Researcher: How does a small protein grip a surface that mixes greasy side chains with polar and charged ones? That is the problem posed by this site on a DUF2693 domain-containing protein from Bacteroidales.

The target sequence is: MKKQVTVTKENREFLEKAFKVSSVMIWKALTFESDTDLARRIRKLAVERGGIEMCFCPVLETMHDSDGYMRQYLPNGVMLEFNKNDGNGSVFFKGKEVRHYDQVMVSEIKFIQGWAMTLK

The starting minibinder is: GKKVKKAAKKIFIKTFKEMQGLTLRQARKEFKKYVDKLKGFSKKEKKEVLELLMKYLFYENFHGKSFEYFN

Modelled complex:
């Protein structure tokens, strides 16, 4: 299971200057490849500036396409459900809808998956 | 079939970048415009092409995806 804090390009460059570290160090901090005190401070500032913590699922066989829906079953017990006709999405956890999205943007799909993987 | 998959791949390669700025609903409507222009395809085949395009769109926008849906 991989986590990251997703930031804009502008904020990534800001973090590099603010902490006076290389882009590699910022990448390691934002992807949780480093967990030093410095990395934690980088992530804290990133979130304060609008960064979003996400988890990513590398398992590709979890997608199911039927009856006008695309569903994904995540290893943490979440099910993602996208209606291909009306464009809406839902996140189910422990048998309940915990989030609903009206008119999902194509570009949002990866962020929805990433956020859903943080649920416990 | 092969005919449906070939058509879906051709349309997807041409259009997938423009879909990034759209909702899923808008993207489906845009794909349908290209599908409706197909010559020599039945209504069932056009529906299959559209469903494949939507499947490819999800695969392209999912983290950790392999490229196997084009095989």
């Amino acid at each position: 299971m991989k986590k990251q804090v997703t930031v804009t390009k502008e904020n990534r460059e800001f973090l590099e200057k603010a902490f006076k570290v290389s882009s590699v160090m910022i990448w390691k901090a934002l992807t949780f490849e480093s967990d030093t005190d410095l990395a934690r401070r980088i992530r804290k500032l990133a979130v304060e500036r609008g960064g979003i913590e996400m988890c990513f699922c590398p398992v590709l066989e979890t997608m199911h396409d039927s009856d006008g829906y695309m569903r994904q079953y995540l290893p943490n017990g979440v099910m993602l459900e996208f209606n291909k006709n009306d464009g809406n999405g839902s996140v189910f956890f422990k048998g309940k809808e915990v989030r609903h999205y009206d008119q999902v943007m194509v570009s949002e799909i990866k962020f929805i998956q990433g956020w859903a993987m943080t649920l416990k | 079939g092969k005919k449906v998959k070939k058509a879906a791949k051709k349309i997807f390669i041409k259009t997938f970048k423009e879909m990034q700025g759209l909702t899923l609903r808008q993207a489906r409507k845009e794909f349908k415009k290209y599908v409706d222009k197909l010559k020599g395809f039945s209504k069932k085949e056009k529906k299959e092409v559209l469903e494949l395009l939507m499947k490819y769109l999800f695969y392209e926008n999912f983290h950790g995806k392999s490229f196997e849906y084009f095989n």

Modeller: All structures and binding outcomes here are computed, not measured. Each variant is compared with the working design, the best binder so far.

Researcher: What happens to affinity when E51->M + K55->R + N61->E enters the binder?

Modeller: Predicted affinity holds steady, so the starting design stays. M51 gives up a salt bridge to target K84, while R55 forms one with target D65. E61 keeps the contact with target I109 and adds V106. The gains and the loss may cancel.

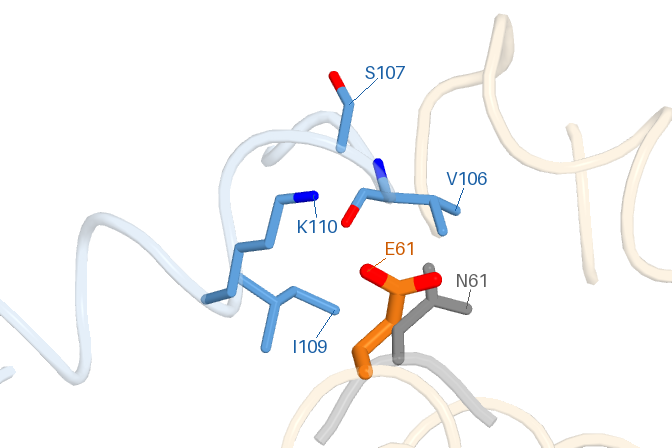
Binder N61->E beside target V106, I109 and K110, with the old side chain gray, the new one orange and target residues blue. In every panel, a dashed line is a polar contact in that particular model; the text follows the consensus of the predictions, so the two can differ.

Researcher: By your best estimate, does R25->Y + F62->V + G64->A strengthen, weaken or preserve binding?

Modeller: It preserves it, as modelled, and is not adopted. Y25 trades target Q103 for N85, keeping D86. F62 touches target M63, Q72, I109 and Q113, whereas valine reaches only Q113, suggesting that the ring is dispensable. Position 64 has no stable contact either way.

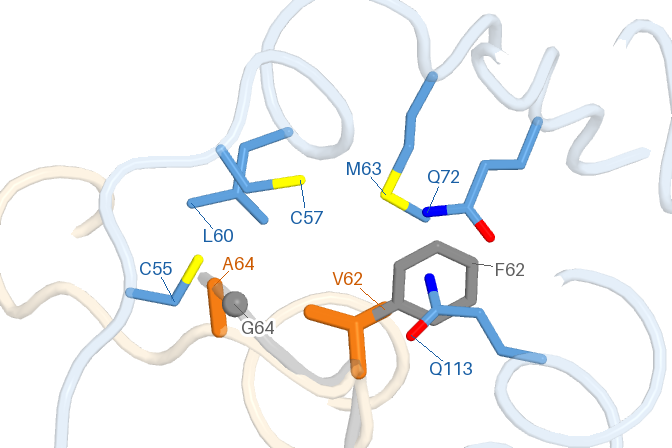
Binder F62->V + G64->A near target M63, Q72 and Q113, with the old binder overlaid on the new pose.

Researcher: Would F58->Y + F62->W + E68->L be preferred over the working design?

Modeller: No, the working design is predicted to bind better. Y58 hydrogen-bonds to target Q72 and Q113 but leaves K84. W62 loses target M63 and I109 while reaching L74, and L68 loses a faint touch on target L60. The binder shifts, so the larger rings may gain their new contacts at the expense of overall fit.

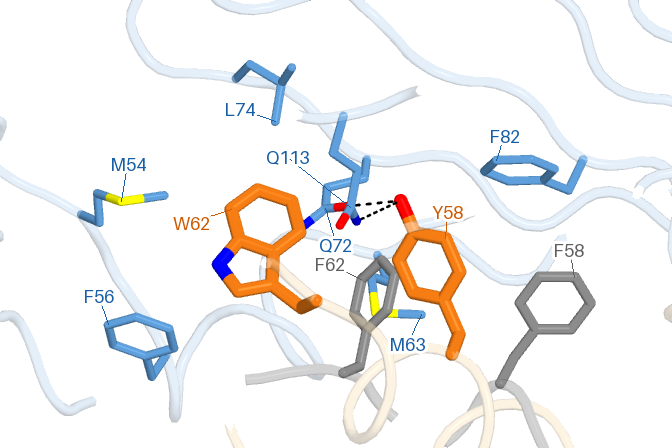
Binder F58->Y + F62->W among target M63, Q72, L74, F82 and Q113.

Researcher: What would you expect from T23->W + L24->F + K65->Y?

Modeller: Expect much weaker binding. In the working design, T23 rests on target Q103, while L24 nestles against target F82, G87 and V104, sharing a backbone hydrogen bond with V104. Extra bulk could disrupt that close approach, but the variant has no reliable placement to confirm it.

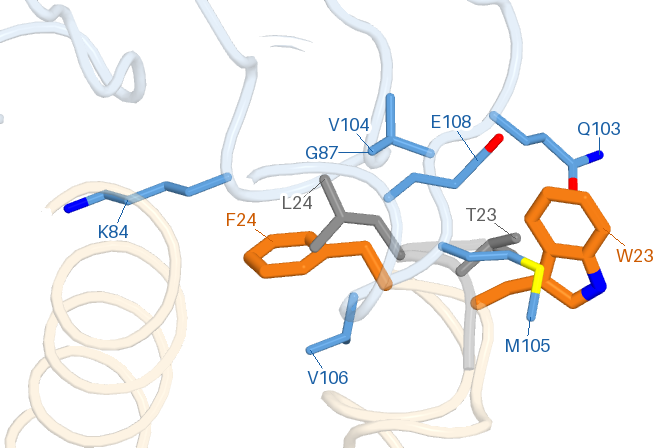
Binder T23->W + L24->F with target G87, Q103, V104 and M105.

Researcher: Where does L24->Y + K65->I land relative to the working design?

Modeller: Far below it in predicted binding, with no dependable bound arrangement. K65 has no lasting target contact to lose, so suspicion falls on Y24, whose rigid ring may not fit where leucine does.

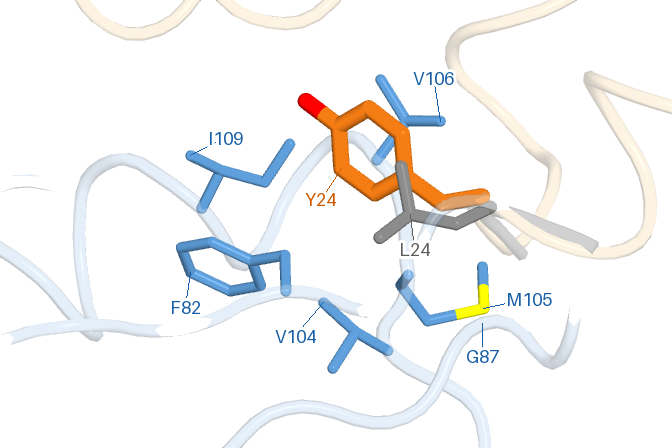
Binder L24->Y laid onto the earlier pose beside target F82, G87 and V104.

Researcher: What happens to affinity with R25->K + L57->K + K65->Q?

Modeller: Predicted affinity falls sharply, and the new contacts are uncertain. K25 conserves the positive charge that sits by target D86. The harsher change is in binder helix 3, where L57 covers target V106. A charge against that hydrocarbon is plausibly costly, though its effect is not isolated.

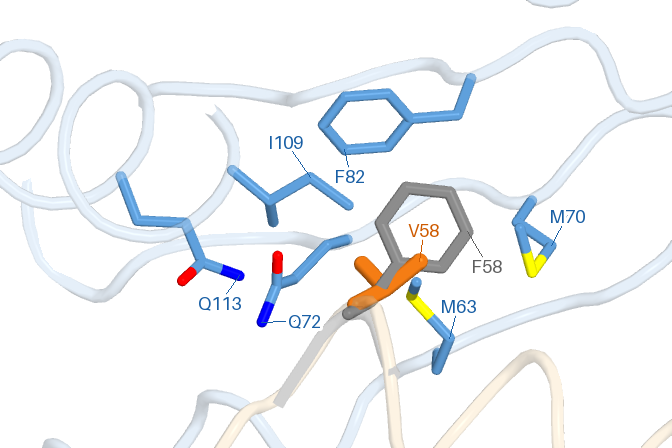
Binder F58->V is shown near target M63, M70 and F82, with the old binder overlaid on the new pose.

Researcher: One variant comes before that lysine one in order, also made from the starting design. Does L22->V + F58->V + S66->L strengthen, weaken or preserve binding?

Modeller: It weakens it, by this prediction. V22 keeps the backbone hydrogen bond to target V106, and L66 only grazes target M54. V58 retains target M70 and I109 but loses F82 and K84. The binder shifts, and its L24 stops packing against target G87 and V104. Valine may be too short to replace the ring. Still, the predicted loss is smaller than with R25->K + L57->K + K65->Q, and neither variant is kept.

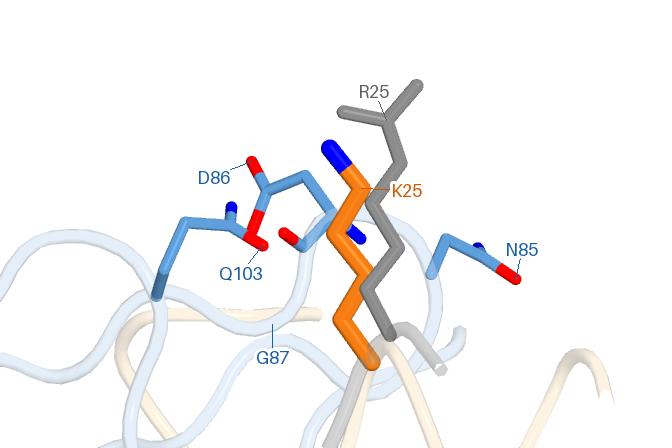
Binder R25->K laid onto the earlier pose near target N85, D86 and Q103.

Researcher: Would E51->M + N61->Q + Y69->E be preferred over the working design?

Modeller: No, neither is predicted to bind better. M51 loses the bridge to target K84, Q61 still touches target I109, and position 69 stays unengaged. In a shifted pose, binder M54 gains target M70, perhaps offsetting packing lost by binder T23 and L24.

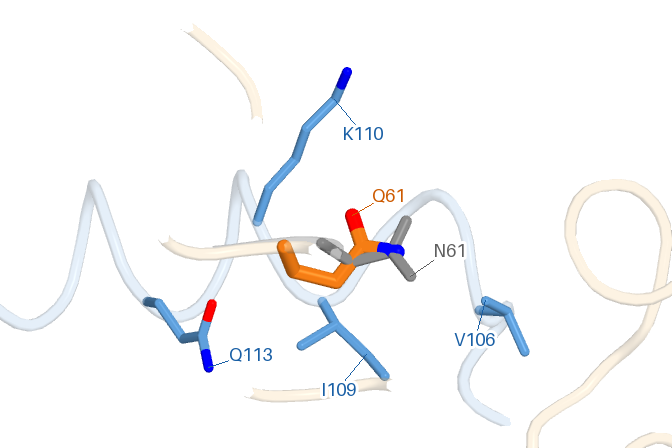
Binder N61->Q near target V106, I109 and K110, with the old binder overlaid on the new pose.

Researcher: What would you expect if F58->W + K65->G were applied?

Modeller: Expect far weaker binding, with no trustworthy pose. F58 sits among target M70, F82, K84 and I109, where tryptophan's double ring may be too large. Glycine could also loosen the binder's loop.

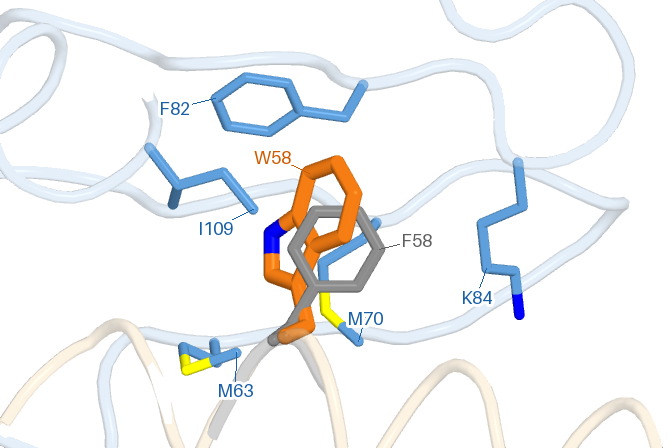
Binder F58->W laid onto the earlier pose among target M70, F82, K84 and I109.

Researcher: Where does F58->R + F62->M land?

Modeller: Far below the working design in the predictions, and without a clear placement. Both phenyl rings that touch target I109 are gone. Methionine stays hydrophobic, so the likelier problem is arginine's charge in the mostly nonpolar space around position 58.

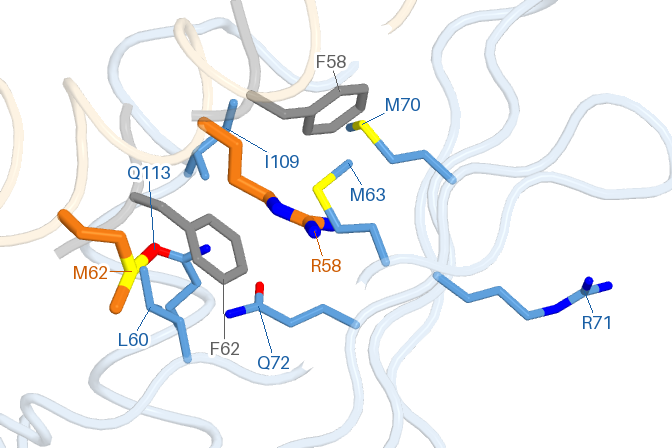
Binder F58->R + F62->M with target M63, M70, Q72 and I109.

Researcher: What happens to affinity with L24->Q + H63->L + G64->I?

Modeller: Computed affinity drops steeply, and the pose is unresolved. Q24 brings a polar amide to a greasy patch. The variant also replaces H63, which touches target K110 and has a backbone hydrogen bond to target Q113, and adds bulk at 64. Any of these could contribute.

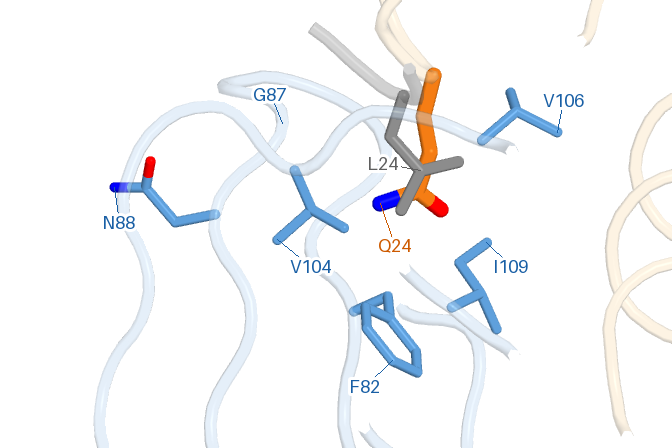
Binder L24->Q with target F82, G87, V104 and I109.

Researcher: What is your best estimate for N61->E + F62->L?

Modeller: It strengthens binding, by this prediction, and becomes the working design. E61 adds target V106 to the existing I109 contact. L62 keeps target M63, I109 and Q113, lets go of Q72, and gains a backbone hydrogen bond to Q113. Leucine may let the helix settle better while still covering the hydrophobic surface. E61 also appears in an earlier neutral variant, but neither change is tested alone.

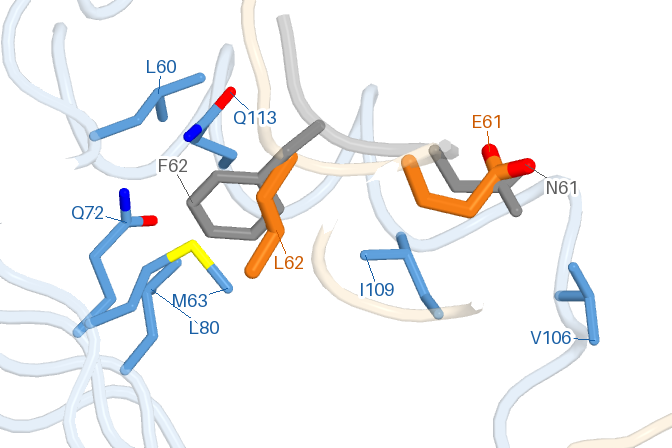
Binder N61->E + F62->L among target M63, V106, I109 and Q113.

Researcher: Would K55->R + S66->D + Y69->D be preferred over this new working design?

Modeller: Yes, it is predicted to bind better, and all three changes carry forward. K55 only brushes target D65 and M70, whereas R55 lies against D65 and forms a salt bridge. The pose shifts, and binder H63 leaves target L60. The bridge is a plausible reason, since binder E51 keeps its own bridge this time. Positions 66 and 69 lack stable contacts before and after, though their new charges could matter.

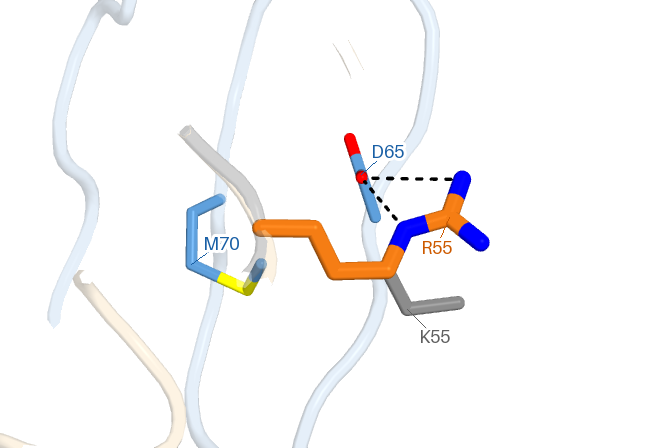
Binder K55->R beside target D65 and M70, with the old binder overlaid on the new pose.

Researcher: What would you expect from Y59->F + E68->D?

Modeller: Expect roughly unchanged binding, so the working design stays. As the pose shifts, the ring at 59 moves from target L60 and M63 to V59 and L60, suggesting that the hydroxyl adds little. Neither acid at 68 holds on to the target.

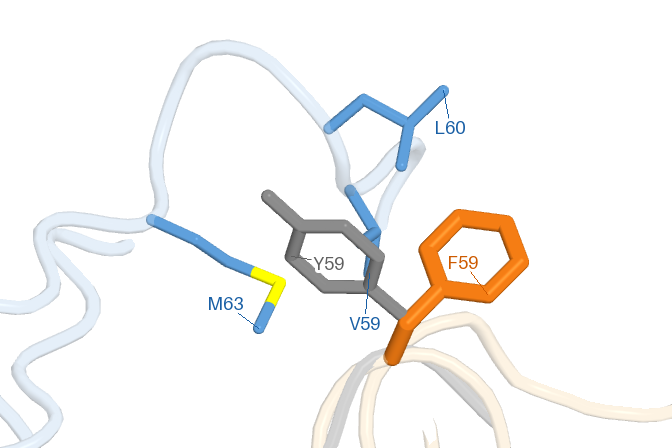
Binder Y59->F near target V59, L60 and M63, with the old binder overlaid on the new pose.

Researcher: Where does E51->D + F58->A land?

Modeller: Far below the working design in predicted binding. D51 preserves the bridge to target K84, which points toward alanine as the cause. A58 touches target M63 and M70 but loses F82, K84 and I109, probably leaving a hollow. The binder shifts, and its R55 loses packing against target D65.

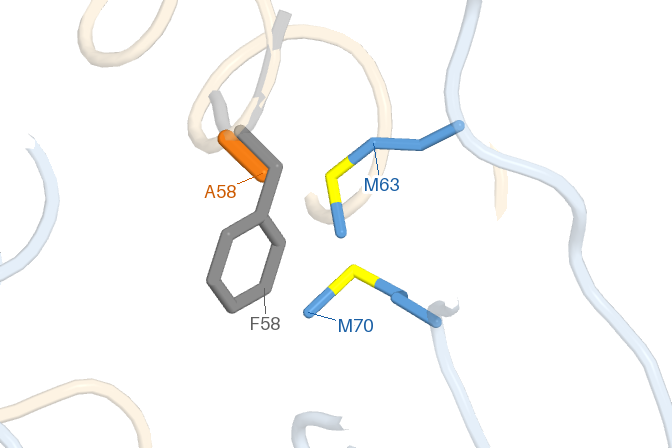
Binder F58->A beside target M63 and M70, with the old binder overlaid on the new pose.

Researcher: What happens to affinity with I13->Q + F16->Y + L24->K?

Modeller: Predicted affinity falls greatly, leaving no credible pose. L24 lies against target G87, V104 and I109 in the working design, a poor setting for a charge. I13 and F16, in binder helix 1, make no sustained target contact, but changing them might disturb the fold.

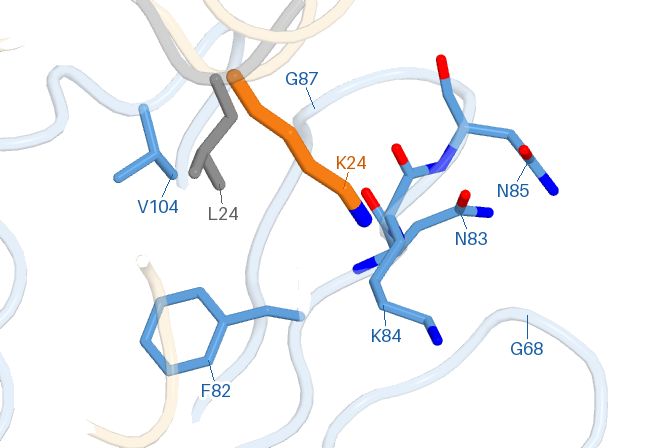
Binder L24->K laid onto the earlier pose near target F82, K84, G87 and V104.

Researcher: Which design is best overall?

Modeller: The one carrying K55->R + N61->E + F62->L + S66->D + Y69->D. It is predicted to bind far better than the start, with a confidently modelled interface.

Its sequence is: GKKVKKAAKKIFIKTFKEMQGLTLRQARKEFKKYVDKLKGFSKKEKKEVLELLMRYLFYEELHGKDFEDFN

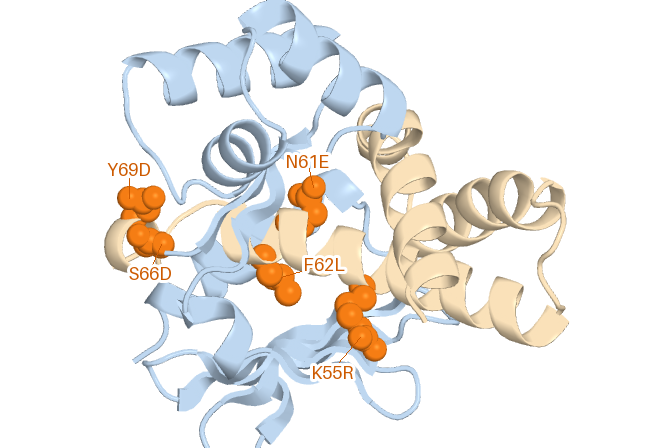
The final complex, with the target pale blue, the binder pale orange and side chains that differ from the start as orange spheres.

Researcher: What does this target want from a binder?

Modeller: The predictions favor two hydrophobic anchors of particular sizes: leucine at binder 24, against target V104 and I109, and phenylalanine at binder 58, among target M70, F82 and I109. Every variant replacing either fares worse, though always alongside other changes. Backbone hydrogen bonds join binder 22 and 24 to target V106 and V104, and binder L57 covers V106.

Around that core, they favor binder E61 paired with L62, and R55 facing target D65, accompanied by aspartates at binder 66 and 69. Binder E51 bridges to target K84, and binder 59 accepts tyrosine or phenylalanine. They argue against rings or polar groups at 24, against larger, smaller or charged side chains at 58, and, less certainly, against a charge at 57.